# Supplementary Note: CDR2 and CDR1 Substitutions in a Nanobody Modelled Against an ACT Domain

## The starting design and how it sits

The target is an ACT domain-containing protein from Erythrobacteraceae; ACT domains are small folds that often bind amino acids and regulate enzymes. The binder is a nanobody. Every structure and every binding effect described here is computed, not measured in a laboratory. Residues are numbered sequentially along each chain, not by an antibody scheme.

Target sequence: MIELVNFRVTAHSSSGLLCKILGLFAQLGLPAPILQVSLVGVSMRIELSLANFGDARAQIVARKISGFVGVESVTVI

Starting design: DVQLQASGGGSVQAGGSLRLSCVASQNISSLTEQGWYRQVPGSQRERVALIDGNLSIIAGSVEGRFTISRDNAKNSIYLQMNNLKPEDSAVYYCRAESEGDYWGQGTQVTVSS

Folding the sequences together gives this model.
């Protein structure tokens, strides 16, 4: 059974910000996540799911995302 | 050193709710990671939820039922526990991390069917 890690991001709606988040996954050599993006008012909600790649690495990714300008919240599940 | 005091535990029937509170003895605004762990006798402590600014980490087993929050003005973190299940029964410990690793004394949560 493959265990998943999920990132739930709320951020200002911006194609550039979305690309920056996805680019982080590419920069770290991670596989393409299952991706769902929806608009919530003036914000976007981004759901990213992929096979678990370790708690420490997931926290590093989440902390980098949480520091991007325009990111309102990040939840890792 | 920082002392953490956990409270809000108790006995509740399945489906019920509890809110845990953890109050620090000193200003904890400089602390990075704060959160809740739980332990059942005979098992290791498991992470339930962590919070660090706009970042949250939630255990999959409690997603959608538990919510972690922080009030820096009160030097407190909270765990709102909804739709409680018997498997949520445990001693819940709050934790704060910075230069040191600080733990609360624990608060017992007991969920009966």
């Amino acid at each position: 059974m493959i265990e998943l890690v999920n990132f739930r991001v709320t951020a200002h709606s911006s194609s550039g910000l979305l690309c920056k988040i996805l680019g982080l996954f590419a920069q770290l050599g991670l596989p393409a996540p299952i991706l769902q993006v929806s608009l919530v008012g003036v914000s976007m909600r981004i759901e990213l799911s992929l096979a678990n790649f370790g708690d420490a690495r997931a926290q590093i990714v989440a902390r980098k995302i949480s520091g991007f300008v325009g990111v309102e919240s990040v939840t890792v599940i | 050193d920082v002392q953490l005091q956990a409270s809000g535990g108790g006995s509740v029937q399945a489906g019920g709710s509890l809110r845990l509170s953890c109050v620090a003895s000193q200003n904890i605004s400089s602390l990075t990671e704060q959160g809740w762990y739980r332990q059942v006798p005979g098992s290791q402590r498991e992470r339930v939820a962590l919070i660090d600014g706009n970042l949250s980490i939630i255990a999959g087993s409690v997603e959608g039922r538990f919510t972690i929050s922080r009030d820096n003005a009160k030097n407190s973190i909270y765990l709102q526990m909804n739709n409680l299940k018997p498997e949520d029964s445990a001693v819940y410990y709050c934790r704060a991390e910075s230069e040191g690793d600080y733990w609360g004394q624990g608060t017992q949560v007991t969920v009966s069917s």

In the starting model, the binder's CDR2 lies against two parts of the target: helix residues Q59, A62, R63 and S66, and strand residues S73, V74 and V76. The backbones of binder N54, S56 and I58 hydrogen bond with the strand, while L55 and I57 supply nonpolar packing. Binder D52 in CDR2 and E33 in CDR1 both form salt bridges with target R63. Two framework residues add charge pairs at the edges, R47 with target D55 and E63 with target R8. The starting design is the first parent sequence, and each variant is compared with the parent sequence of its moment.

## CDR2 between helix and strand

Variant N54E/L55A changes two neighbouring CDR2 residues. It is a far poorer predicted binder, and the parent sequence stays. In the parent, N54's side chain hydrogen bonds to the backbone of target S66 and V71 and packs on S66 and S73, while L55 packs on A62, R63 and V74. With E54 and A55, the model finds no dependable placement for the loop. Alanine's small side chain probably gives up much of leucine's nonpolar contact, but the new charge at 54 could matter too, and the pair is not separated.

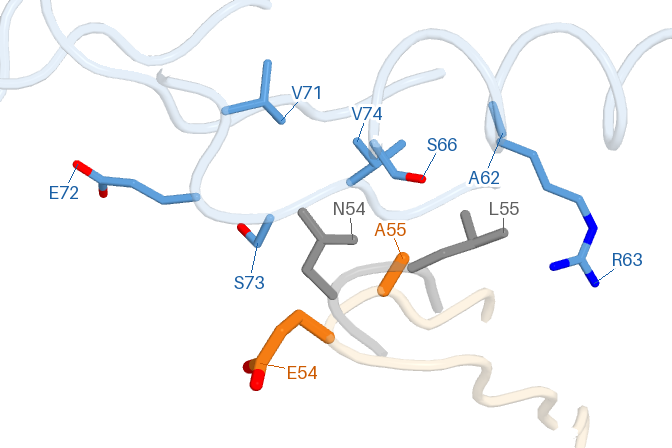
N54E/L55A laid onto the parent pose, with the old side chains in gray, the new ones in orange, and target residues including A62, R63, S66 and V74 in blue. The close-ups each come from a single predicted structure, whose polar contacts are dashed; a bond that most other predictions lack is treated as absent in the text.

Variant D52N/L55I also works within CDR2. The modelled interaction is essentially unchanged, and neither substitution is kept. N52 loses D52's salt bridge and packing with target R63, as expected for a side chain without charge. I55 still packs on A62 and R63, and touches S66 instead of V74. Nearby, E33 lets go of R63, and N54 shifts its side-chain contacts from S66 to E72. Isoleucine may be offsetting the lost charge pair, though this variant cannot show it.

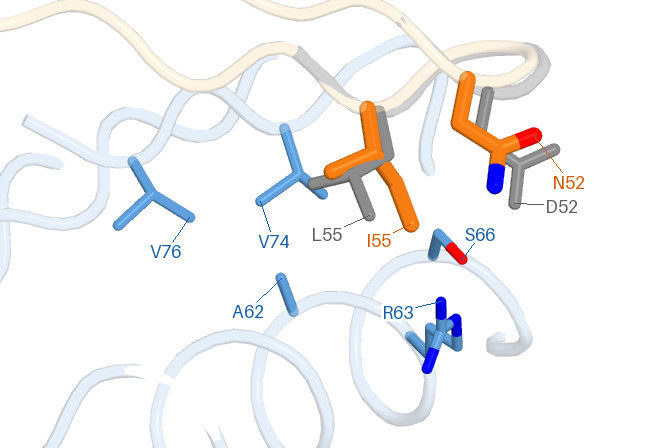
D52N/L55I beside target residues A62, R63, S66, V74 and V76.

Variant L55W/S56A/I58V makes three CDR2 substitutions. It is predicted to bind much more weakly, so the parent sequence is retained. In the parent, L55 packs on A62, R63 and V74, while S56 and I58 hold the strand through backbone hydrogen bonds, S56 to V74 and V76, I58 to V76. None of these contacts can be placed reliably in the variant. Tryptophan's bulk may be too much for the space leucine fills, but the other two substitutions share the result.

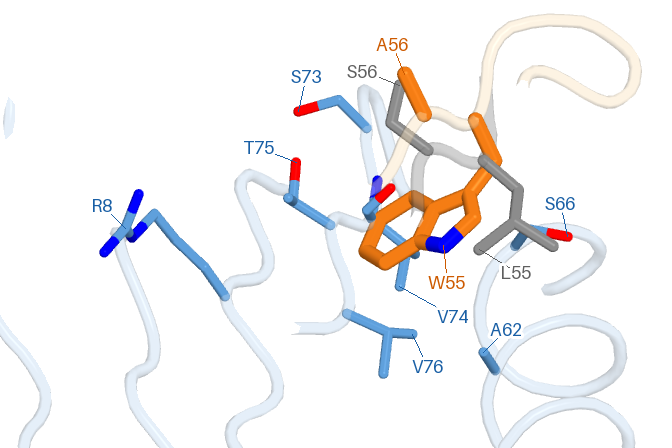
L55W/S56A/I58V laid onto the parent pose, near target residues A62, S66, V74, T75 and V76.

Variant D52E/L55I/I57F again substitutes three CDR2 residues. It is a better predicted binder, and all three substitutions are carried forward. E52 keeps the salt bridge with target R63, although it no longer packs on that residue. I55 packs on A62, R63 and S66, and F57 rests on Q59 and V76 just as I57 does. E33 loses its salt bridge with R63 and N54 turns towards E72, the same shifts seen in D52N/L55I. Keeping a negative charge opposite R63 is a plausible advantage over that earlier variant, but F57 differs as well, so the credit stays shared.

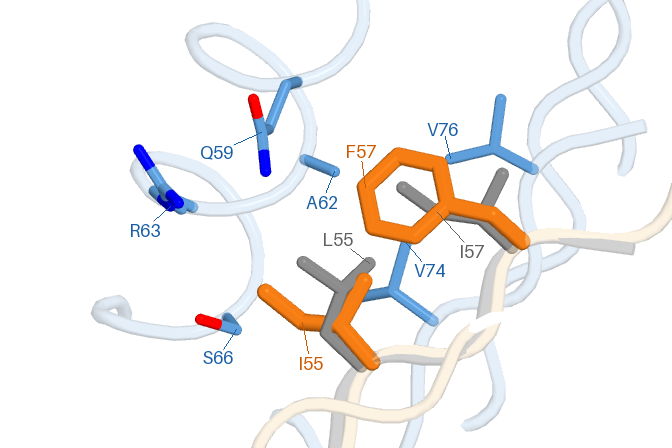
D52E/L55I/I57F beside target residues Q59, A62, R63, S66, V74 and V76.

## Positions 54 and 56 along the strand

Variant N54S/S56H changes two CDR2 residues that run beside the target strand. The modelled interaction gets weaker, and the parent sequence is unchanged. N54's side chain hydrogen bonds to the backbone of target E72 and packs on E72 and S73; S54 loses all of this and keeps only its own backbone hydrogen bond with V74. H56 retains the contacts of S56: backbone hydrogen bonds with V74 and V76, and packing on T75. Serine's smaller side chain probably offers too little packing here, though a contribution from histidine is not excluded.

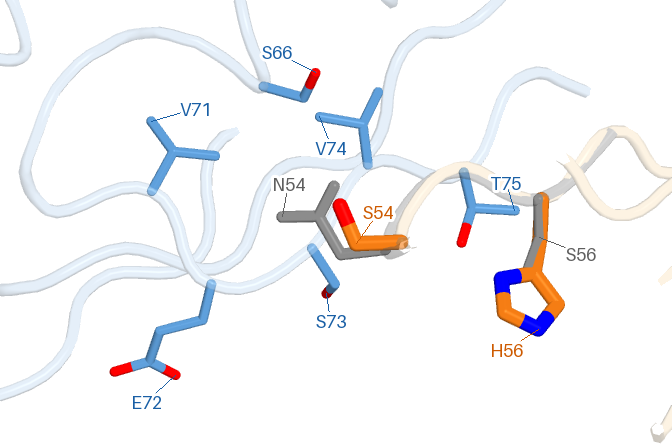
N54S/S56H beside target residues S66, E72, S73, V74 and T75.

Variant S56G removes a single CDR2 side chain. The substitution is predicted to be very harmful, and S56 remains. G56 still makes both backbone hydrogen bonds, with target V74 and V76, but the packing on T75 disappears, and neighbouring N54 no longer packs on E72. Because glycine has no side chain and is unusually flexible, it may hold this stretch of the loop less firmly. Here the effect belongs to position 56 alone.

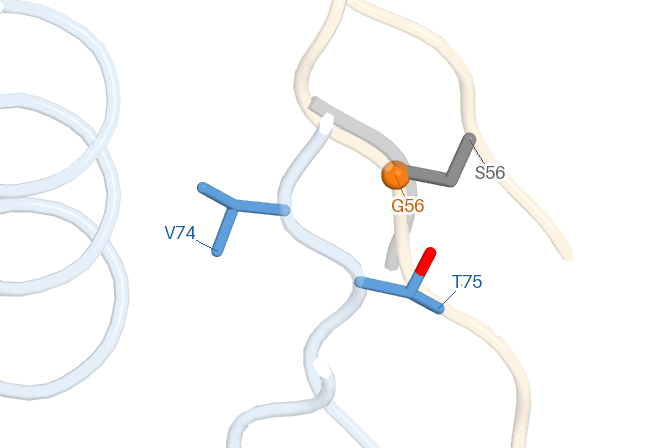
S56G beside target residues V74 and T75.

Variant S56I/S98L pairs a CDR2 substitution with one in CDR3. It is predicted to bind more tightly, and both substitutions join the parent sequence. I56 keeps the backbone hydrogen bonds with target V74 and V76 and the packing on T75, while nearby I58 begins to pack on I77. Neither S98 nor L98 has a lasting contact with the target. Isoleucine's larger nonpolar surface beside T75 is a reasonable explanation, but the role of L98 is not tested separately.

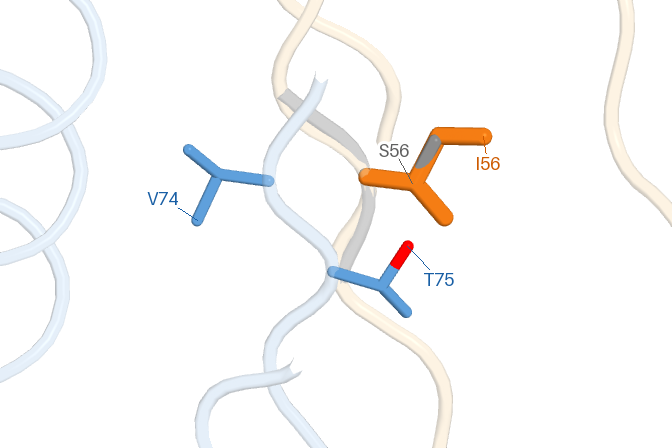
S56I, from variant S56I/S98L, beside target residues V74 and T75.

## CDR2 packing and the charge facing R63

Variant F57L replaces the aromatic CDR2 residue with a smaller nonpolar one. The substitution is predicted to be harmless, neither gaining nor losing much, and F57 stays. F57 packs on target Q59, A62 and V76; L57 gives up A62 and keeps the other two. Leucine is still nonpolar, which may be all that this position needs.

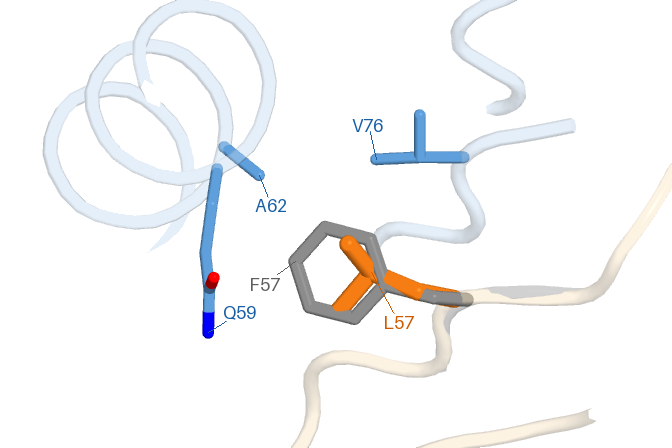
F57L beside target residues Q59, A62 and V76.

Variant E52D/N54L/I56L substitutes three CDR2 residues. It is a poorer predicted binder, and none of the three is adopted. D52 preserves the salt bridge with target R63, and L56 preserves I56's backbone hydrogen bonds with V74 and V76 and its packing on T75. The visible losses are at 54: the side chain of N54 hydrogen bonds to S66 and to the backbone of E72 and also packs on S73, whereas L54 keeps only its packing on E72 and its backbone hydrogen bond with V74. The contacts alone do not show which substitution is responsible.

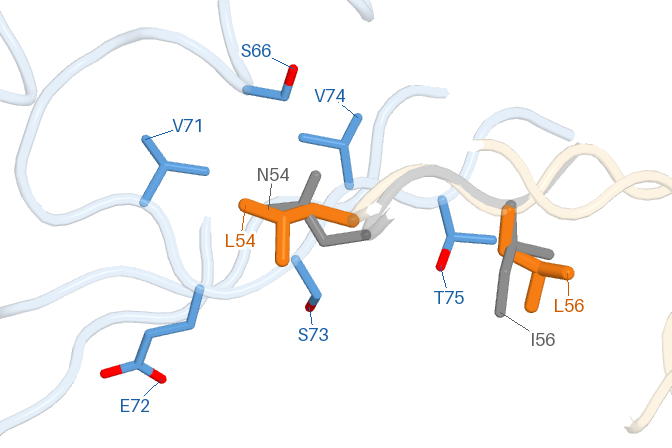
E52D/N54L/I56L, drawn at positions 54 and 56, beside target residues S66, E72, S73, V74 and T75.

Variant E33N/E52L/I55W spans CDR1 and CDR2. Its modelled interaction is much weaker, and the parent sequence stands. There, E33 hydrogen bonds to target Q59, E52 pairs with R63, and I55 packs on A62, R63, S66 and V74. The variant has no trustworthy modelled placement for any of the three new residues. Uncharged L52 cannot form a salt bridge with R63, which may be part of the trouble, but W55 and N33 change at the same time.

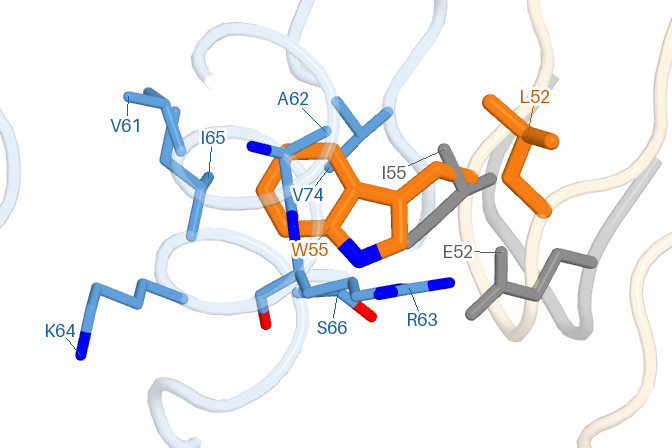
E33N/E52L/I55W, drawn at positions 52 and 55 on the parent pose, near target residues A62, R63, S66 and V74.

Variant I55M tests the central CDR2 packing residue by itself. It is predicted to bind more weakly, and I55 is retained. M55 continues to pack on target A62, R63 and S66 but loses V74. Methionine is nonpolar like isoleucine, yet its unbranched chain is more flexible, which may make it a looser fit between helix and strand.

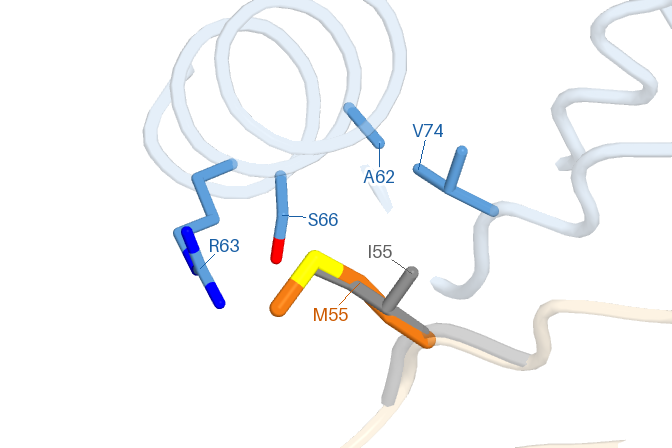
I55M beside target residues A62, R63, S66 and V74.

## CDR1 position 33 and its CDR2 neighbours

Variant E33L/E52D/I58V combines one CDR1 substitution with two in CDR2. It is a poorer predicted binder, and the parent sequence does not change. D52 still pairs with target R63, and V58 still packs on I77 and makes its backbone hydrogen bond with V76. L33, however, replaces E33's hydrogen bond to Q59 with only a faint contact. Leucine's side chain cannot hydrogen bond, so position 33 is a likely contributor, although the two acid and nonpolar swaps in CDR2 may also count.

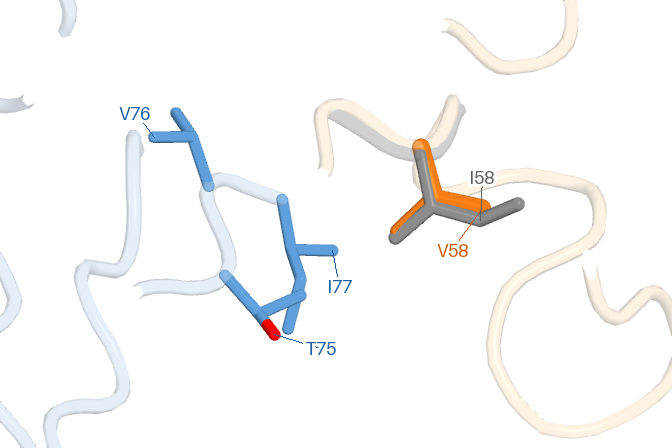
E33L/E52D/I58V, drawn at position 58, beside target residues T75, V76 and I77.

Variant N54L isolates a substitution already seen in E52D/N54L/I56L. Alone, it leaves the predicted binding about level, and N54 stays. L54 loses the side-chain hydrogen bonds to target S66 and to the backbone of E72, along with the packing on S73. It keeps its packing on E72 and its backbone hydrogen bond with V74, and leucine's nonpolar bulk may make up for the lost polar contacts. The weaker result of the earlier triple variant therefore probably depends on more than L54.

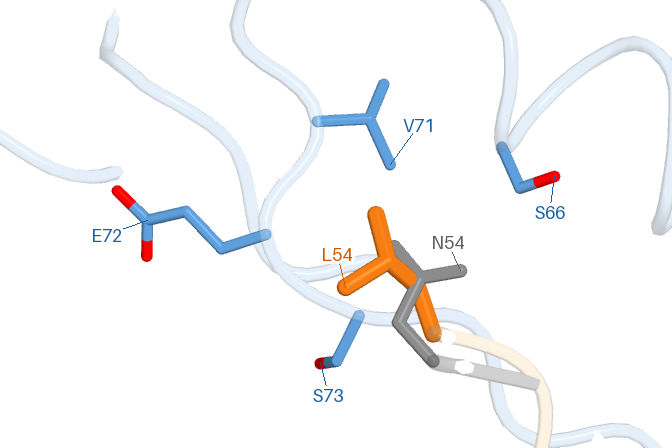
N54L beside target residues S66, V71, E72 and S73.

Variant I55T puts a smaller, more polar residue at the centre of CDR2. The substitution is predicted to be severely harmful, and I55 remains. T55 packs only on target A62 and gains a hydrogen bond to S66, while the packing on R63 and V74 is lost. F57 also stops packing on Q59. The new hydrogen bond apparently does not repay the nonpolar contact that threonine gives up.

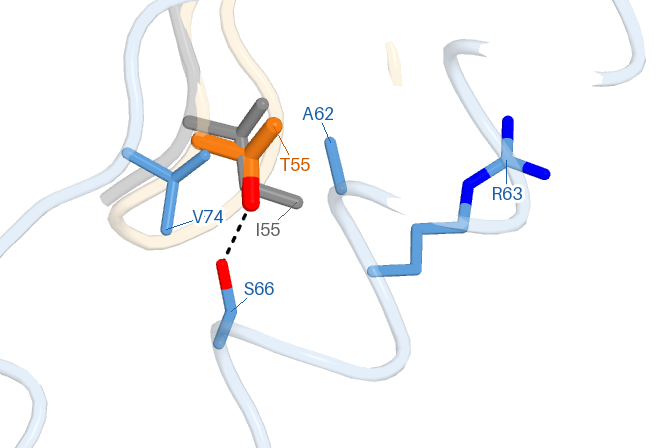
I55T beside target residues A62, R63, S66 and V74.

Variant E33Q exchanges the CDR1 acid for its uncharged amide counterpart. It is a better predicted binder, and Q33 enters the parent sequence. Both E33 and Q33 hydrogen bond to target Q59, so the listed contact does not change. With no salt bridge left at E33, its negative charge may bring little benefit, and a neutral partner may suit neutral Q59 better.

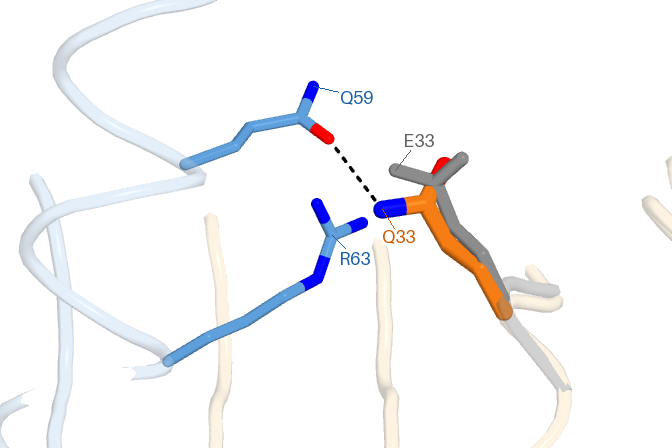
E33Q beside target residues Q59 and R63.

## Positions 34, 57, 58 and 55 around the packed loop

Variant Q34I/I58L joins a CDR1 substitution to one in CDR2. The pair is predicted to be harmless, with no clear change, and is not adopted. Position 34 has no lasting target contact with either residue. L58 keeps the backbone hydrogen bond with target V76 but loses I58's packing on I77. Leucine remains nonpolar and similar in size, which may limit the cost.

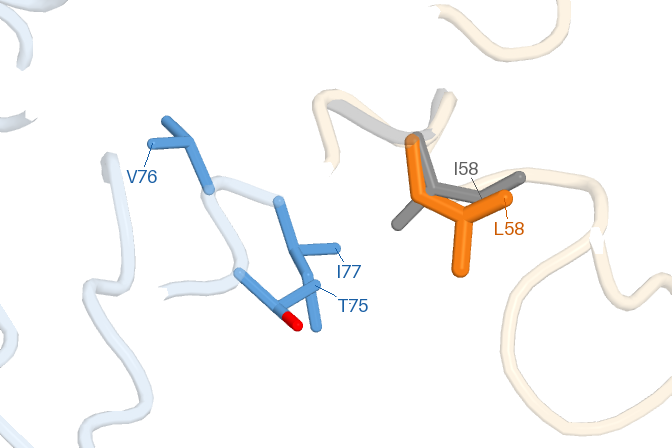
Q34I/I58L, drawn at position 58, beside target residues T75, V76 and I77.

Variant F57I restores the residue that the starting design carries at this CDR2 position. Predicted binding stays about the same, and F57 is kept. I57 packs on target Q59 and V76 but not on A62, and neighbouring I55 loses its packing on V74. A nonpolar side chain is still present, which may explain why these losses cost so little.

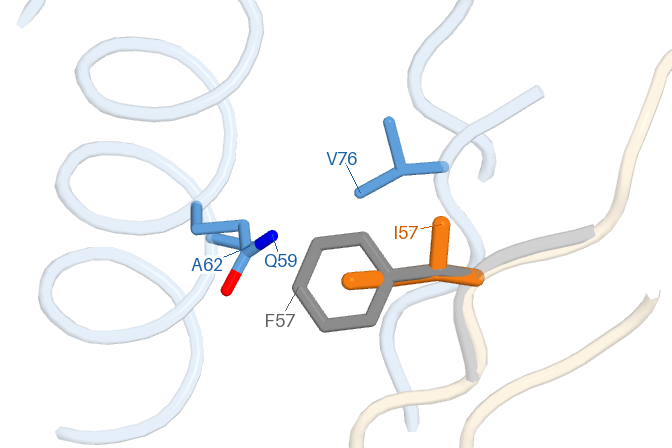
F57I beside target residues Q59, A62 and V76.

Variant F57V shortens the same side chain further. The modelled interaction is again about as strong as before, and the parent sequence stays. V57 reproduces the pattern of I57: contact with target Q59 and V76 persists, A62 is lost, and I55 no longer packs on V74. Aromaticity does not appear to be needed at 57.

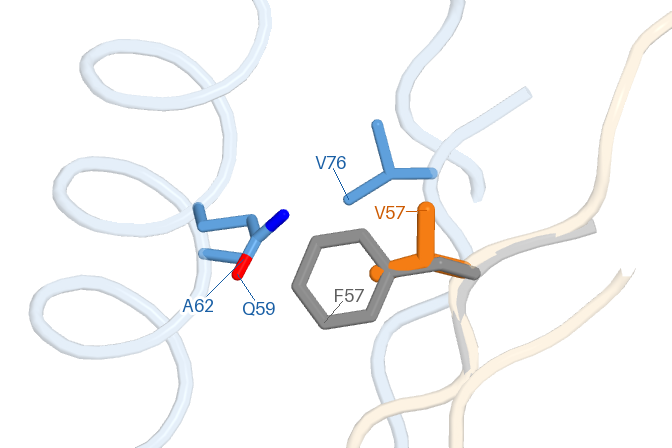
F57V beside target residues Q59, A62 and V76.

Variant I55N/I58V alters two nonpolar CDR2 residues. It is predicted to bind far more weakly, and neither substitution is taken up. I55 packs on target A62, R63, S66 and V74, and I58 packs on I77 while its backbone hydrogen bonds with V76; the variant's model gives no firm position for either replacement. A polar asparagine is poorly matched to the nonpolar packing at 55, a likely though not isolated cause.

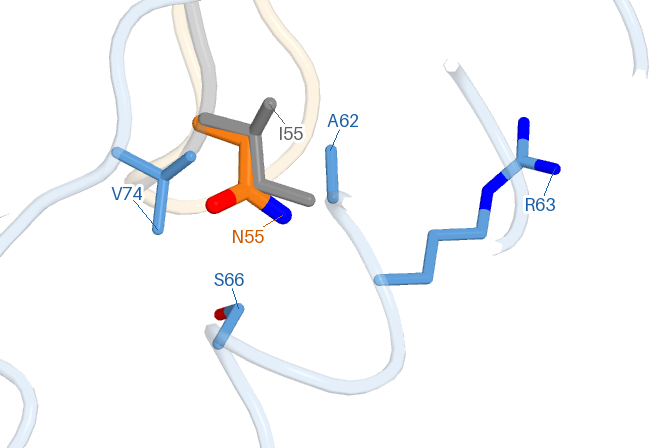
I55N/I58V, drawn at position 55 on the parent pose, beside target residues A62, R63, S66 and V74.

## What this target wants from a binder

The best design overall is the parent sequence that carries E33Q, D52E, L55I, S56I, I57F and S98L. It is predicted to bind much more tightly than the starting design, with a confidently modelled interface.

Final design: DVQLQASGGGSVQAGGSLRLSCVASQNISSLTQQGWYRQVPGSQRERVALIEGNIIFIAGSVEGRFTISRDNAKNSIYLQMNNLKPEDSAVYYCRAELEGDYWGQGTQVTVSS

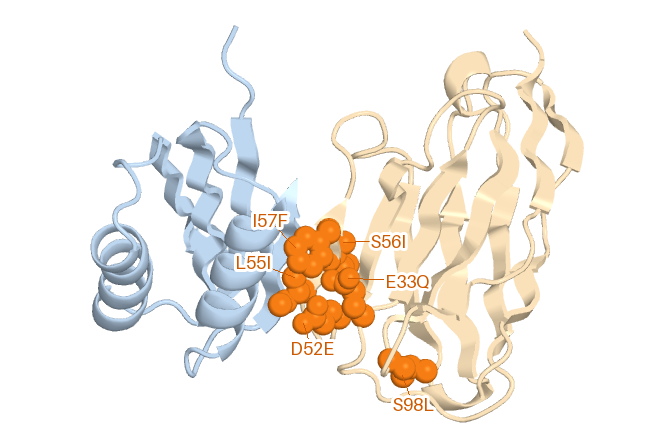
The whole final complex, with the target in pale blue, the binder in pale orange, and the side chains that differ from the starting design as orange spheres.

The predictions favor a CDR2 that lines its backbone along target strand residues V74 and V76 while its side chains pack between strand and helix. Position 55 matters most clearly: it needs a compact, nonpolar side chain, and isoleucine serves best. Methionine and threonine are each worse on their own, and variants with alanine, asparagine or tryptophan there all do badly, though always alongside other substitutions.

Position 56 needs a side chain, since glycine alone is very harmful. Isoleucine is the favored choice, with the caution that it arrives together with L98. Position 57 should be nonpolar but is tolerant, as phenylalanine, leucine, isoleucine and valine score alike in the later parent sequences. Position 58 is best left as isoleucine; leucine appears tolerated, while valine occurs only in weaker variants that carry other changes.

Facing target R63, an acid at 52 is the sensible choice, and glutamate is present in the best design, but its advantage over aspartate is never isolated. At 33, glutamine opposite target Q59 is favored over glutamate, and leucine or asparagine appear only in poorer combinations. Position 54 accepts asparagine or leucine, so its side-chain hydrogen bonds seem dispensable, while serine is doubtful. The framework charge pairs, R47 with D55 and E63 with R8, persist in the final model, but no variant tests them.

The main things to avoid are polar, very small or very bulky residues at 55, and glycine at 56. A contact that survives a substitution is no guarantee of equal predicted binding, and a lost one is not always costly.